# Fitting an antibody to a helical face of NT01EI_1570

How can an antibody grip a surface where greasy side chains lie among charged ones? The helices of the bacterial UPF0303 protein NT01EI_1570 pose this problem: covering nonpolar groups is favorable, but burying a charge without a partner is costly. Every structure and outcome here is computed, and no binding was measured.

Target sequence: MSSEEALARLAAEEQQLQFTLFNPDTAWQLGCALRQEAGRRGLHVTIDIQFAGQTLFHCAMPGTSPDNAEWIRRKRNVVLRFQRSSYAMGMRLTLRNTTLEAFYGLDPADYASQGGSFPLRIVNCGCVGAISVSGAPQLDDHLLVSEVIARFLGINQ

Starting antibody Fv: VH: EVKLQQSGAELVKPGASVKLSCTASGFTFTVIILHWVKQRPGQGLEWIGRIYLVLEYAKYDPKFQGKATITVDMYSNIAYLRLTSLTSEDTAVYYCGRFGLNGPSALWGAGTTVTVSS VL: DIELTQSPSSVPVTLGESVSISCRSSTSIQKLLGKIFLYWFLQRPGQSPQLLIYYVSNRRSGVSDRFSGSGSGTDFTLRISRVEAGDFGVYYCLQDDGWTLTFGSGTKLEIK

A model of the two together, with the target as the first chain:
Amino acid sequence: MSSEEALARLAAEEQQLQFTLFNPDTAWQLGCALRQEAGRRGLHVTIDIQFAGQTLFHCAMPGTSPDNAEWIRRKRNVVLRFQRSSYAMGMRLTLRNTTLEAFYGLDPADYASQGGSFPLRIVNCGCVGAISVSGAPQLDDHLLVSEVIARFLGINQ
Amino acid sequence: EVKLQQSGAELVKPGASVKLSCTASGFTFTVIILHWVKQRPGQGLEWIGRIYLVLEYAKYDPKFQGKATITVDMYSNIAYLRLTSLTSEDTAVYYCGRFGLNGPSALWGAGTTVTVSS
Amino acid sequence: DIELTQSPSSVPVTLGESVSISCRSSTSIQKLLGKIFLYWFLQRPGQSPQLLIYYVSNRRSGVSDRFSGSGSGTDFTLRISRVEAGDFGVYYCLQDDGWTLTFGSGTKLEIK
Repeated sequence: MSSEEALARLAAEEQQLQFTLFNPDTAWQLGCALRQEAGRRGLHVTIDIQFAGQTLFHCAMPGTSPDNAEWIRRKRNVVLRFQRSSYAMGMRLTLRNTTLEAFYGLDPADYASQGGSFPLRIVNCGCVGAISVSGAPQLDDHLLVSEVIARFLGINQ
Repeated sequence: EVKLQQSGAELVKPGASVKLSCTASGFTFTVIILHWVKQRPGQGLEWIGRIYLVLEYAKYDPKFQGKATITVDMYSNIAYLRLTSLTSEDTAVYYCGRFGLNGPSALWGAGTTVTVSS
Repeated sequence: DIELTQSPSSVPVTLGESVSISCRSSTSIQKLLGKIFLYWFLQRPGQSPQLLIYYVSNRRSGVSDRFSGSGSGTDFTLRISRVEAGDFGVYYCLQDDGWTLTFGSGTKLEIK
């Protein structure tokens, strides 16, 4: 699969995985599901759900550190700025042979294009937050978030 | 509408390799995980592994590590199962399918028969 | 690590009668998002499996109300009332834990 094709498929997935309702109870259910699934996969992650600048869920599993929350902040900043998953943005930069700093002038201390942060989209509202994890290899972080969102939406839509 | 088409029957010799295909048509992007399942003659279903189609990331049951390799060509929208070092234990019908992500939407291919015979 | 054991392994049934099929898990099946991801499939001779019941007790659209599922924890049951000719085949329970799949051992429903 070409990198351009993979990036296009990630974009389509991100557009299809949208919530019809998102409130603090939704964030609690989703956050708890993320923690349960991470444990089942043997992953040790910090989990964060931010909606319109407000943290609605934050959980640090055993074996994580304050550095994981810092990675989440930096990955979330990419999602909020580009309205794409941090994994997709990293793939786009690789395809363009550039970096956030070189192409966009963004400080690496505040922005990270590694996988693990996913746009919180509400139907007809666009991207209003981010659902993020940190603590595993970037693909495992990304897949944990995307798959749990997909299961959540499959049950509740 | 959504359909999984599998390649035709294979007759192969012990020690050889075989590559089976599974083509998605009418396939929406929300079908992000594809599974492979083995069924020996007169026996039950065994999970081989799965692949996340978007990123070509595969995961296997430990019994199939080293035996099976799952790949996908996203350009052609075809998933593959490669089986190596074939023995009579590999004689089976092999199914591709999507399950479980969205309860009512499970979908199976028709299966590919592999016969390993000297 | 989880095993799903079905009983009976085979059952002969006369048309019009009712039958129950058991699926027992080696460990309690945990909920994810408030659901138990346990499914029932029917595989008719020469065909691929088809979904009957999802989330323990929900019938797939188009499946007869003669099929009903129930259970929790380690014990799950599929009940088939007024068995028809199209109901013969092998029934499998399936547990999808979001990471891997586990199939039950299968129950063959045969004409008596």

Numbering runs sequentially along each chain, without an antibody scheme. Each mutant is compared with the template, the best design so far, which changes only where stated.

## Heavy-chain CDR2 and light-chain CDR1

If heavy-chain Tyr52 to Ile, Leu53 to Gln and Leu55 to Ala, plus light-chain Phe37 to Leu, were the only changes, would predicted binding remain the same?

Result: No, it is predicted to fall sharply, and the mutant cannot be placed reliably. In the template, heavy-chain Tyr52 hydrogen-bonds to target Glu13, heavy-chain Leu55 meets target Leu10 and Tyr87, and light-chain Phe37 covers target Arg151 and Ile155. Smaller side chains plausibly give up that bond and some packing.

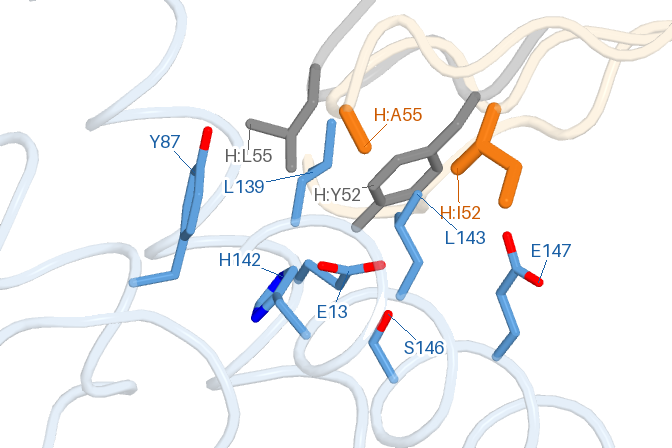
Heavy-chain Tyr52 to Ile and Leu55 to Ala, overlaid on the template pose near target Glu13 and Leu143, with old side chains gray, new ones orange and target residues blue. In every panel, a dashed line is a polar contact in that particular model; the discussion ignores those that don't recur across predictions.

Do heavy-chain Tyr52 to Pro and Tyr57 to His, with light-chain Leu33 to Arg, strengthen modelled binding?

Result: No, modelled binding gets much weaker, with no dependable pose. Proline cannot supply the tyrosine's hydrogen bond. Arginine brings charge to where leucine lay against target Ala33, Arg151, Phe152 and Ile155, probably a poor match.

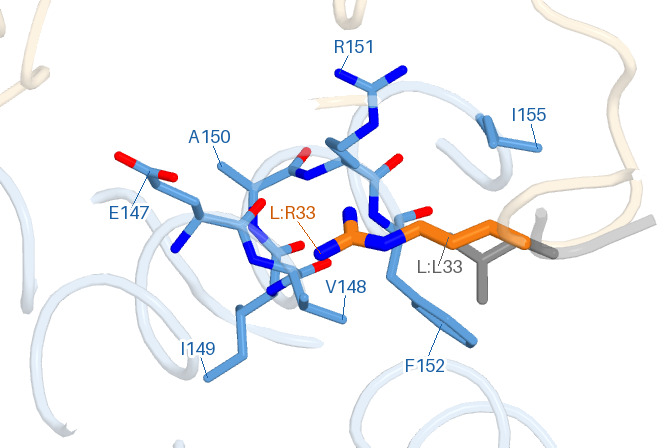
Light-chain Leu33 to Arg, overlaid on the template pose near target Arg151, Phe152 and Ile155.

Can you tell whether heavy-chain Glu56 to Asp with light-chain Leu33 to Phe gives the target a stronger predicted partner?

Result: Yes, a stronger one is predicted, and it becomes the template. Heavy-chain Asp56 still touches target Met1. The phenylalanine keeps leucine's contacts and also reaches target Leu30 and Val148. Fuller nonpolar packing is the likely benefit, though neither mutation is tested alone.

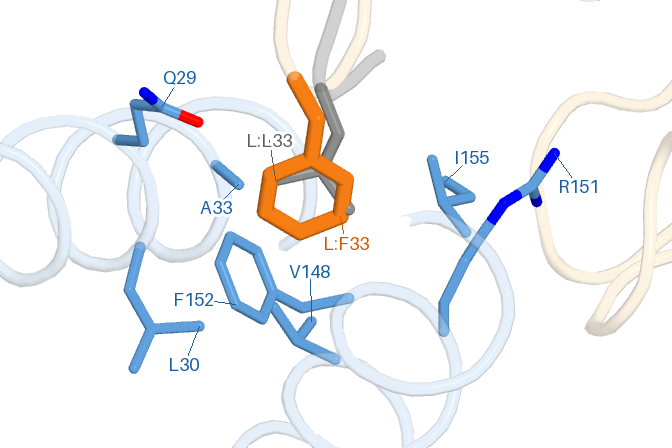
Light-chain Leu33 to Phe among target Leu30, Val148 and Phe152.

## Around target Gln16 and Arg151

Would the mutant with heavy-chain Val31 to Leu and light-chain Asp96 to Trp be expected to bind less well?

Result: Yes, less well in the prediction. Leucine touches target Glu13 and Gln16 as valine does. Tryptophan forfeits the salt bridge to target Arg151 and finds no lasting contact, which may explain the decline.

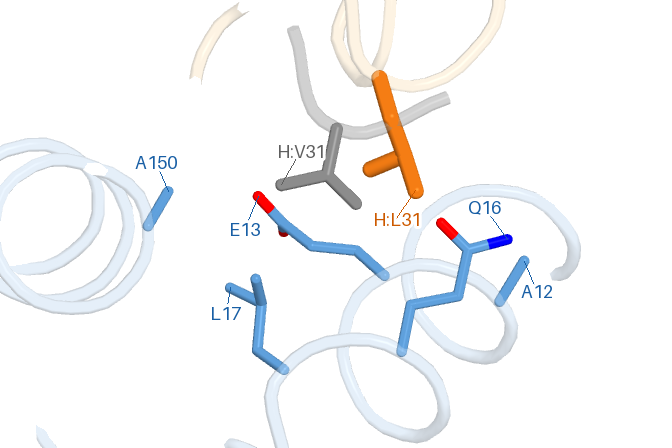
Heavy-chain Val31 to Leu beside target Glu13 and Gln16.

Suppose heavy-chain Leu53 to Met, Leu55 to His and Asp56 to Ser were present, with light-chain Phe37 to His. Would you predict a poorer binder?

Result: Yes, a far poorer one is predicted, and its placement is uncertain. Polar histidines replace the leucine against target Leu10 and Tyr87 and the phenylalanine against target Arg151 and Ile155, perhaps loosening both patches.

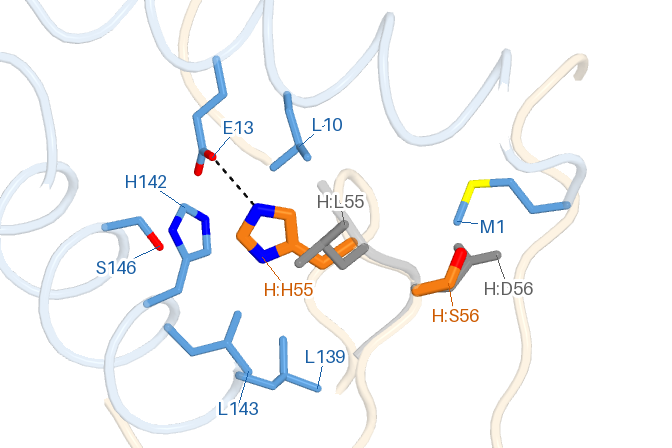
Heavy-chain Leu55 to His and Asp56 to Ser near target Met1 and Leu10.

With heavy-chain Tyr57 to Phe and Leu101 to Ser, plus light-chain Phe37 to Met and Gly98 to Asp, would computed binding remain the same?

Result: Yes, computed binding is about the same. The new phenylalanine keeps contact with target Leu143, and methionine with target Arg151 and Ile155, while serine only grazes the surface. Light-chain Asp98 gains a salt bridge to target Arg151 as light-chain Asp96 loses its own, apparently an even trade.

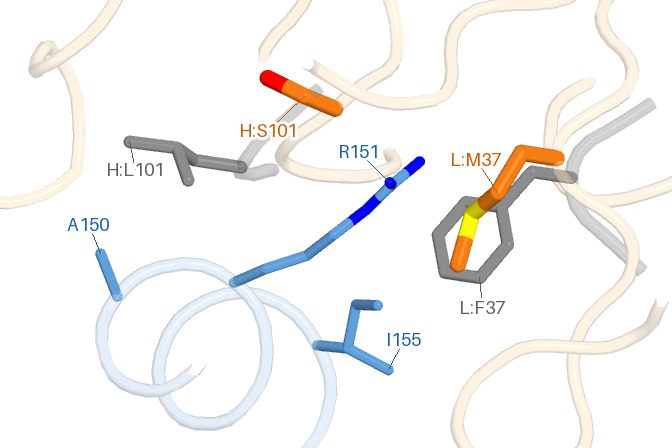
Heavy-chain Leu101 to Ser and light-chain Phe37 to Met near target Arg151 and Ile155.

Does heavy-chain Gly100 to Glu, with light-chain Leu32 to Glu and Phe37 to Asp, strengthen predicted binding?

Result: No, predicted binding weakens greatly, and no reliable pose emerges. All three original residues meet target Arg151, glycine through a backbone hydrogen bond and the others by packing. Acids might seem to suit an arginine, but clustered carboxylates probably repel each other and resist burial.

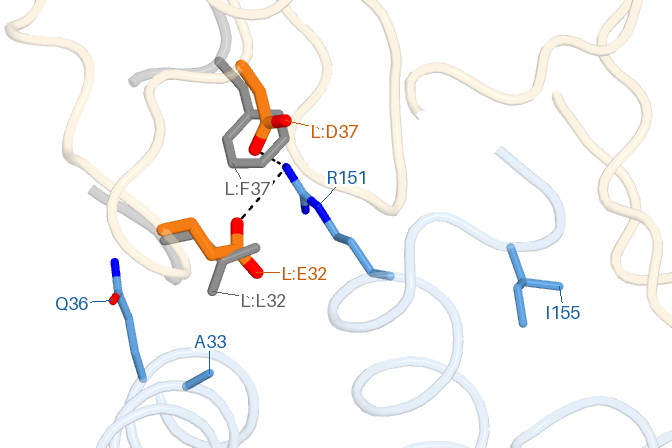
Light-chain Leu32 to Glu and Phe37 to Asp near target Ala33 and Arg151.

## Around target Leu143 and Arg41

Can you judge whether heavy-chain Val31, Val54 and Tyr57, each to Asn, with light-chain Trp99 to Arg, make a stronger modelled partner?

Result: No, the modelled partner is much weaker and has no settled position. The valines pack along the target helix from Arg9 to Gln16, the tyrosine against target Leu143 and the tryptophan against target Arg41. Making them all polar likely removes too much packing surface.

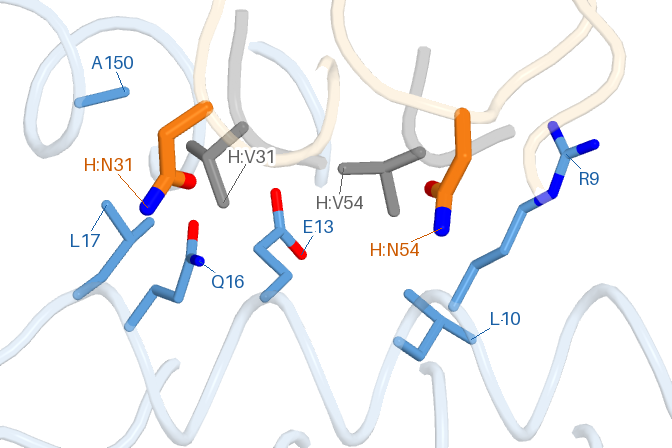
Heavy-chain Val31 to Asn and Val54 to Asn, overlaid on the template pose near target Arg9, Glu13 and Gln16.

Would heavy-chain Tyr57 to Leu with light-chain Trp99 to Arg be expected to bind less well?

Result: No, it is expected to bind about as well. Leucine retains the contact with target Leu143, and arginine lies against target Arg40 and Arg41 despite their like charge. This tolerance points to the asparagines as the previous mutant's likelier problem.

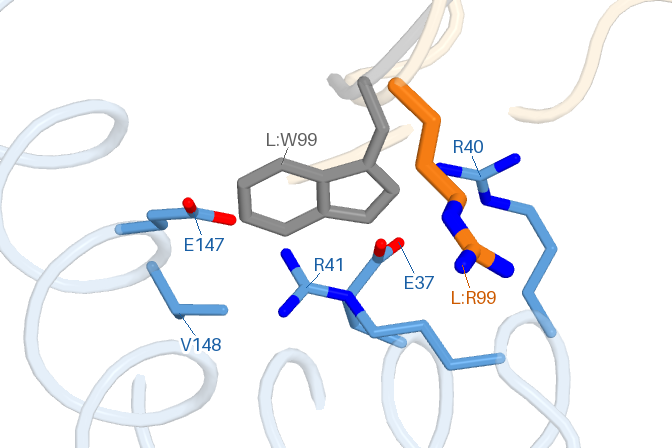
Light-chain Trp99 to Arg beside target Arg40 and Arg41.

## Light-chain CDR1 and its surroundings

Suppose the light chain carried Gln30 to His, Leu32 to Pro and Phe33 to Tyr. Would the prediction be for a poorer binder?

Result: Yes, a much poorer one is predicted. None of the new residues holds a steady contact, and backbone hydrogen bonds to target Gln36 and Arg40 disappear. Proline may reshape the loop, or tyrosine's hydroxyl may suit the nonpolar patch badly.

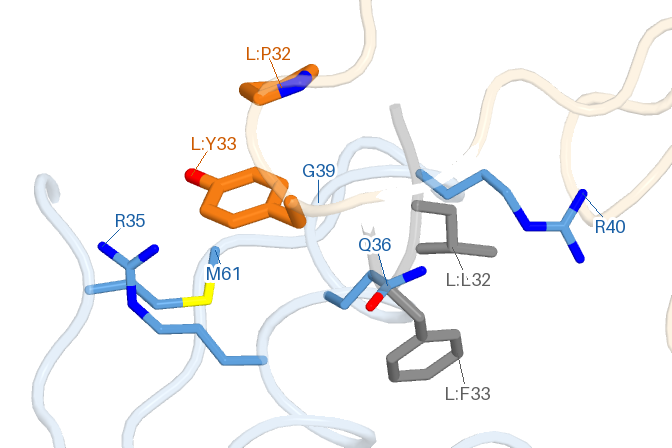
Light-chain Phe33 to Tyr and Leu32 to Pro near target Gln36 and Arg40, with the template overlaid on the new pose.

If heavy-chain Val31 to Trp and Asp56 to Glu, plus light-chain Phe33 to Asp, were the only differences, would computed binding hold steady?

Result: No, computed binding drops steeply, leaving the pose uncertain. Glutamate merely restores a starting residue. The likelier causes are a charge facing target Leu30, Val148 and Phe152, and a bulky ring crowding target Glu13 and Gln16.

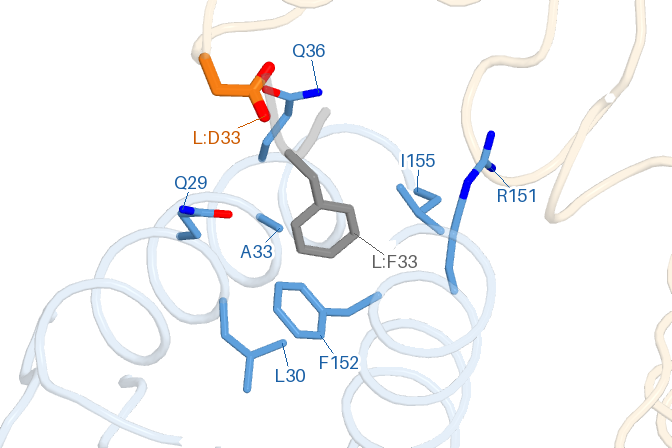
Light-chain Phe33 to Asp, overlaid on the template pose near target Leu30 and Phe152.

Does heavy-chain Asp56 to Gly, with light-chain Phe37 to Tyr and Tyr55 to Ile, strengthen modelled binding?

Result: No, modelled binding stays about the same. Glycine lets go of target Met1, and the new tyrosine keeps target Arg151 but loses Ile155. The heavy chain may compensate, as its Val31 reaches target Ile155 and its Ile33 and Asn102 gain hydrogen bonds.

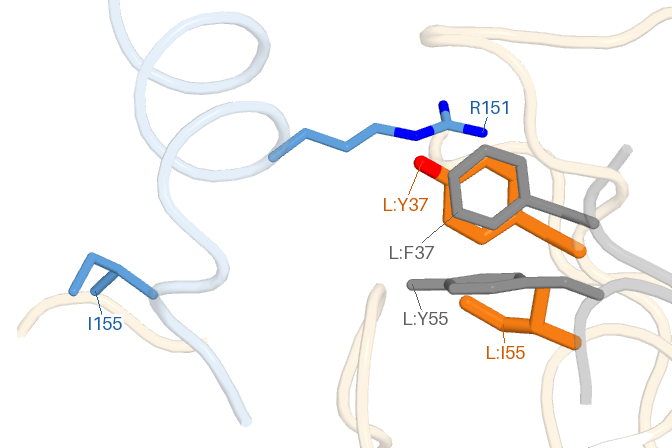
Light-chain Phe37 to Tyr and Tyr55 to Ile near target Arg151 and Ile155.

Can you work out whether heavy-chain Val54 to Ile, Leu101 to Asn and Asn102 to Gly, with light-chain Leu32 to Met, give a stronger predicted partner?

Result: Yes, a far stronger one is predicted, and it becomes the template. Methionine keeps leucine's contacts with target Ala33 and Arg151, while the mutated heavy-chain residues touch less than before. Heavy-chain Tyr52 and Leu55 gain packing against target Glu13, but a hydrogen bond to target Gln16 is lost. The contacts do not readily explain so large a gain.

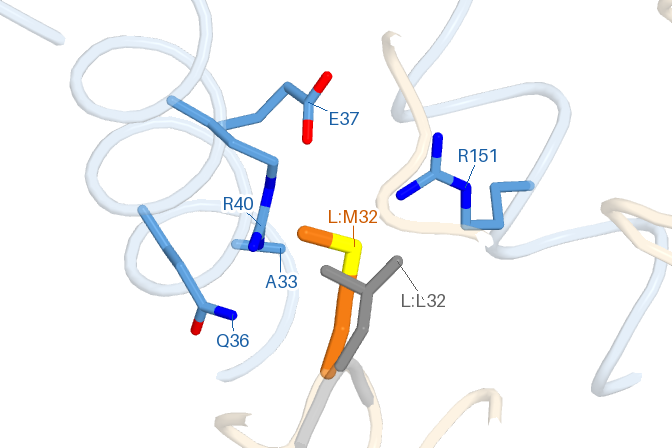
Light-chain Leu32 to Met near target Ala33, Gln36 and Arg151.

## Heavy-chain CDR1 and the other loops

Would the mutant with heavy-chain Thr30 to Gly and Tyr57 to His, plus light-chain Lys31 to Pro, be expected to bind less well?

Result: No, it is expected to bind better, and it becomes the template. Glycine only brushes target Gln16, histidine stays against target Leu143, and heavy-chain Ile54 gains contact with target Arg9. Proline preserves the backbone hydrogen bond to target Gln36 and may stiffen its loop, though no single mutation can be credited.

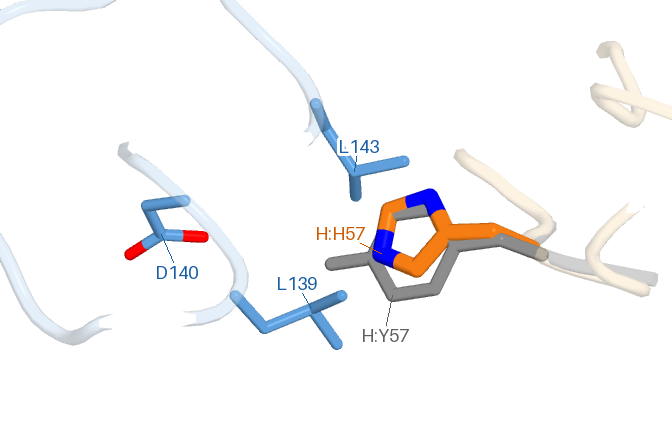
Heavy-chain Tyr57 to His near target Leu139 and Leu143.

Suppose heavy-chain Val31 to Ile and light-chain Asp97 to Lys were present. Would the modelled binder be poorer?

Result: Yes, it is modelled as poorer. Isoleucine keeps valine's contacts and adds target Ala150. Lysine still touches target Arg40 but loses the salt bridge, a cost that new backbone hydrogen bonds apparently fail to repay.

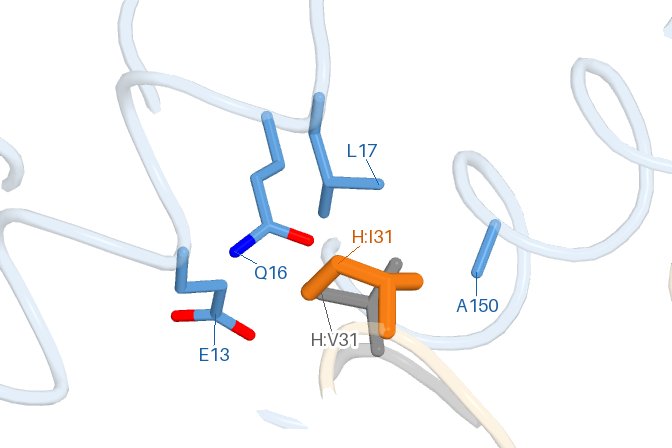
Heavy-chain Val31 to Ile among target Gln16, Leu17 and Ala150.

If only heavy-chain Val31 to Leu, Leu53 to Trp and Ile54 to Leu were introduced, would predicted binding remain the same?

Result: No, it is predicted to decrease. Heavy-chain Leu31 loses valine's hold on target Glu13, Gln16 and Leu17. The other two residues gain backbone hydrogen bonds to target Arg9, seemingly too little to compensate.

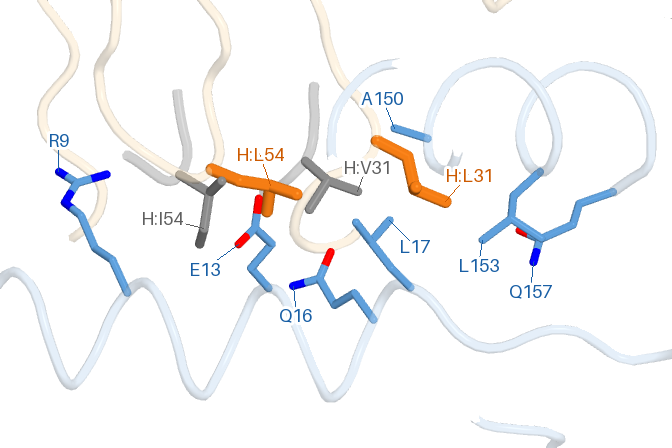
Heavy-chain Ile54 to Leu and Val31 to Leu near target Arg9, Glu13 and Gln16.

Does heavy-chain Gly30 to Leu, with light-chain Phe33 to Trp and Phe37 to Ile, strengthen computed binding?

Result: No, computed binding gets far weaker. Leucine adds packing against target Ala12 and Gln16, but tryptophan loses target Gln29, Leu30 and Ile155, and isoleucine scarcely reaches target Arg151. Heavy-chain Val31 and Leu55 lose contacts too, suggesting a disturbed fit across both chains.

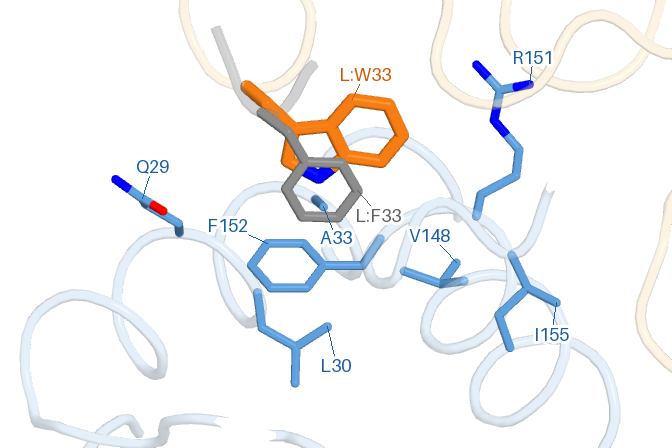
Light-chain Phe33 to Trp near target Leu30, Ala33 and Phe152.

## The whole interface

The best design, predicted to bind far better than the start, carries heavy-chain Thr30 to Gly, Val54 to Ile, Glu56 to Asp, Tyr57 to His, Leu101 to Asn and Asn102 to Gly, with light-chain Lys31 to Pro, Leu32 to Met and Leu33 to Phe.

Its sequence: VH: EVKLQQSGAELVKPGASVKLSCTASGFTFGVIILHWVKQRPGQGLEWIGRIYLILDHAKYDPKFQGKATITVDMYSNIAYLRLTSLTSEDTAVYYCGRFGNGGPSALWGAGTTVTVSS VL: DIELTQSPSSVPVTLGESVSISCRSSTSIQPMFGKIFLYWFLQRPGQSPQLLIYYVSNRRSGVSDRFSGSGSGTDFTLRISRVEAGDFGVYYCLQDDGWTLTFGSGTKLEIK

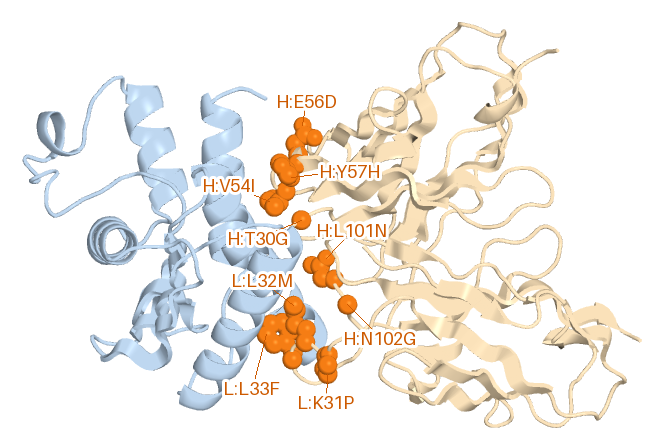
The final complex, with the target pale blue, the binder pale orange and side chains that differ from the start as orange spheres.

Because the mutations come in groups, preferences at single positions are inferences. On the light chain, the predictions favor Phe33 against target Leu30, Ala33 and Phe152, with nonpolar Met32 beside it. Light-chain position 37 suits phenylalanine over target Arg151, with tyrosine or methionine tolerated. Light-chain Asp96 and Asp97 supply acids for target Arg151 and Arg40.

On the heavy chain, they favor compact Val31 at target Gln16, hydrogen-bonding Tyr52 at target Glu13, and nonpolar Ile54 and Leu55 along target Arg9 and Glu13. Heavy-chain Arg50, never varied, pairs with target Glu147. Heavy-chain position 57 and light-chain position 99 appear more forgiving.

The predictions argue against charges or rings larger than phenylalanine at light-chain position 33, clusters of polar residues where nonpolar ones pack, and removing a salt bridge to either target Arg40 or Arg151 without replacing it.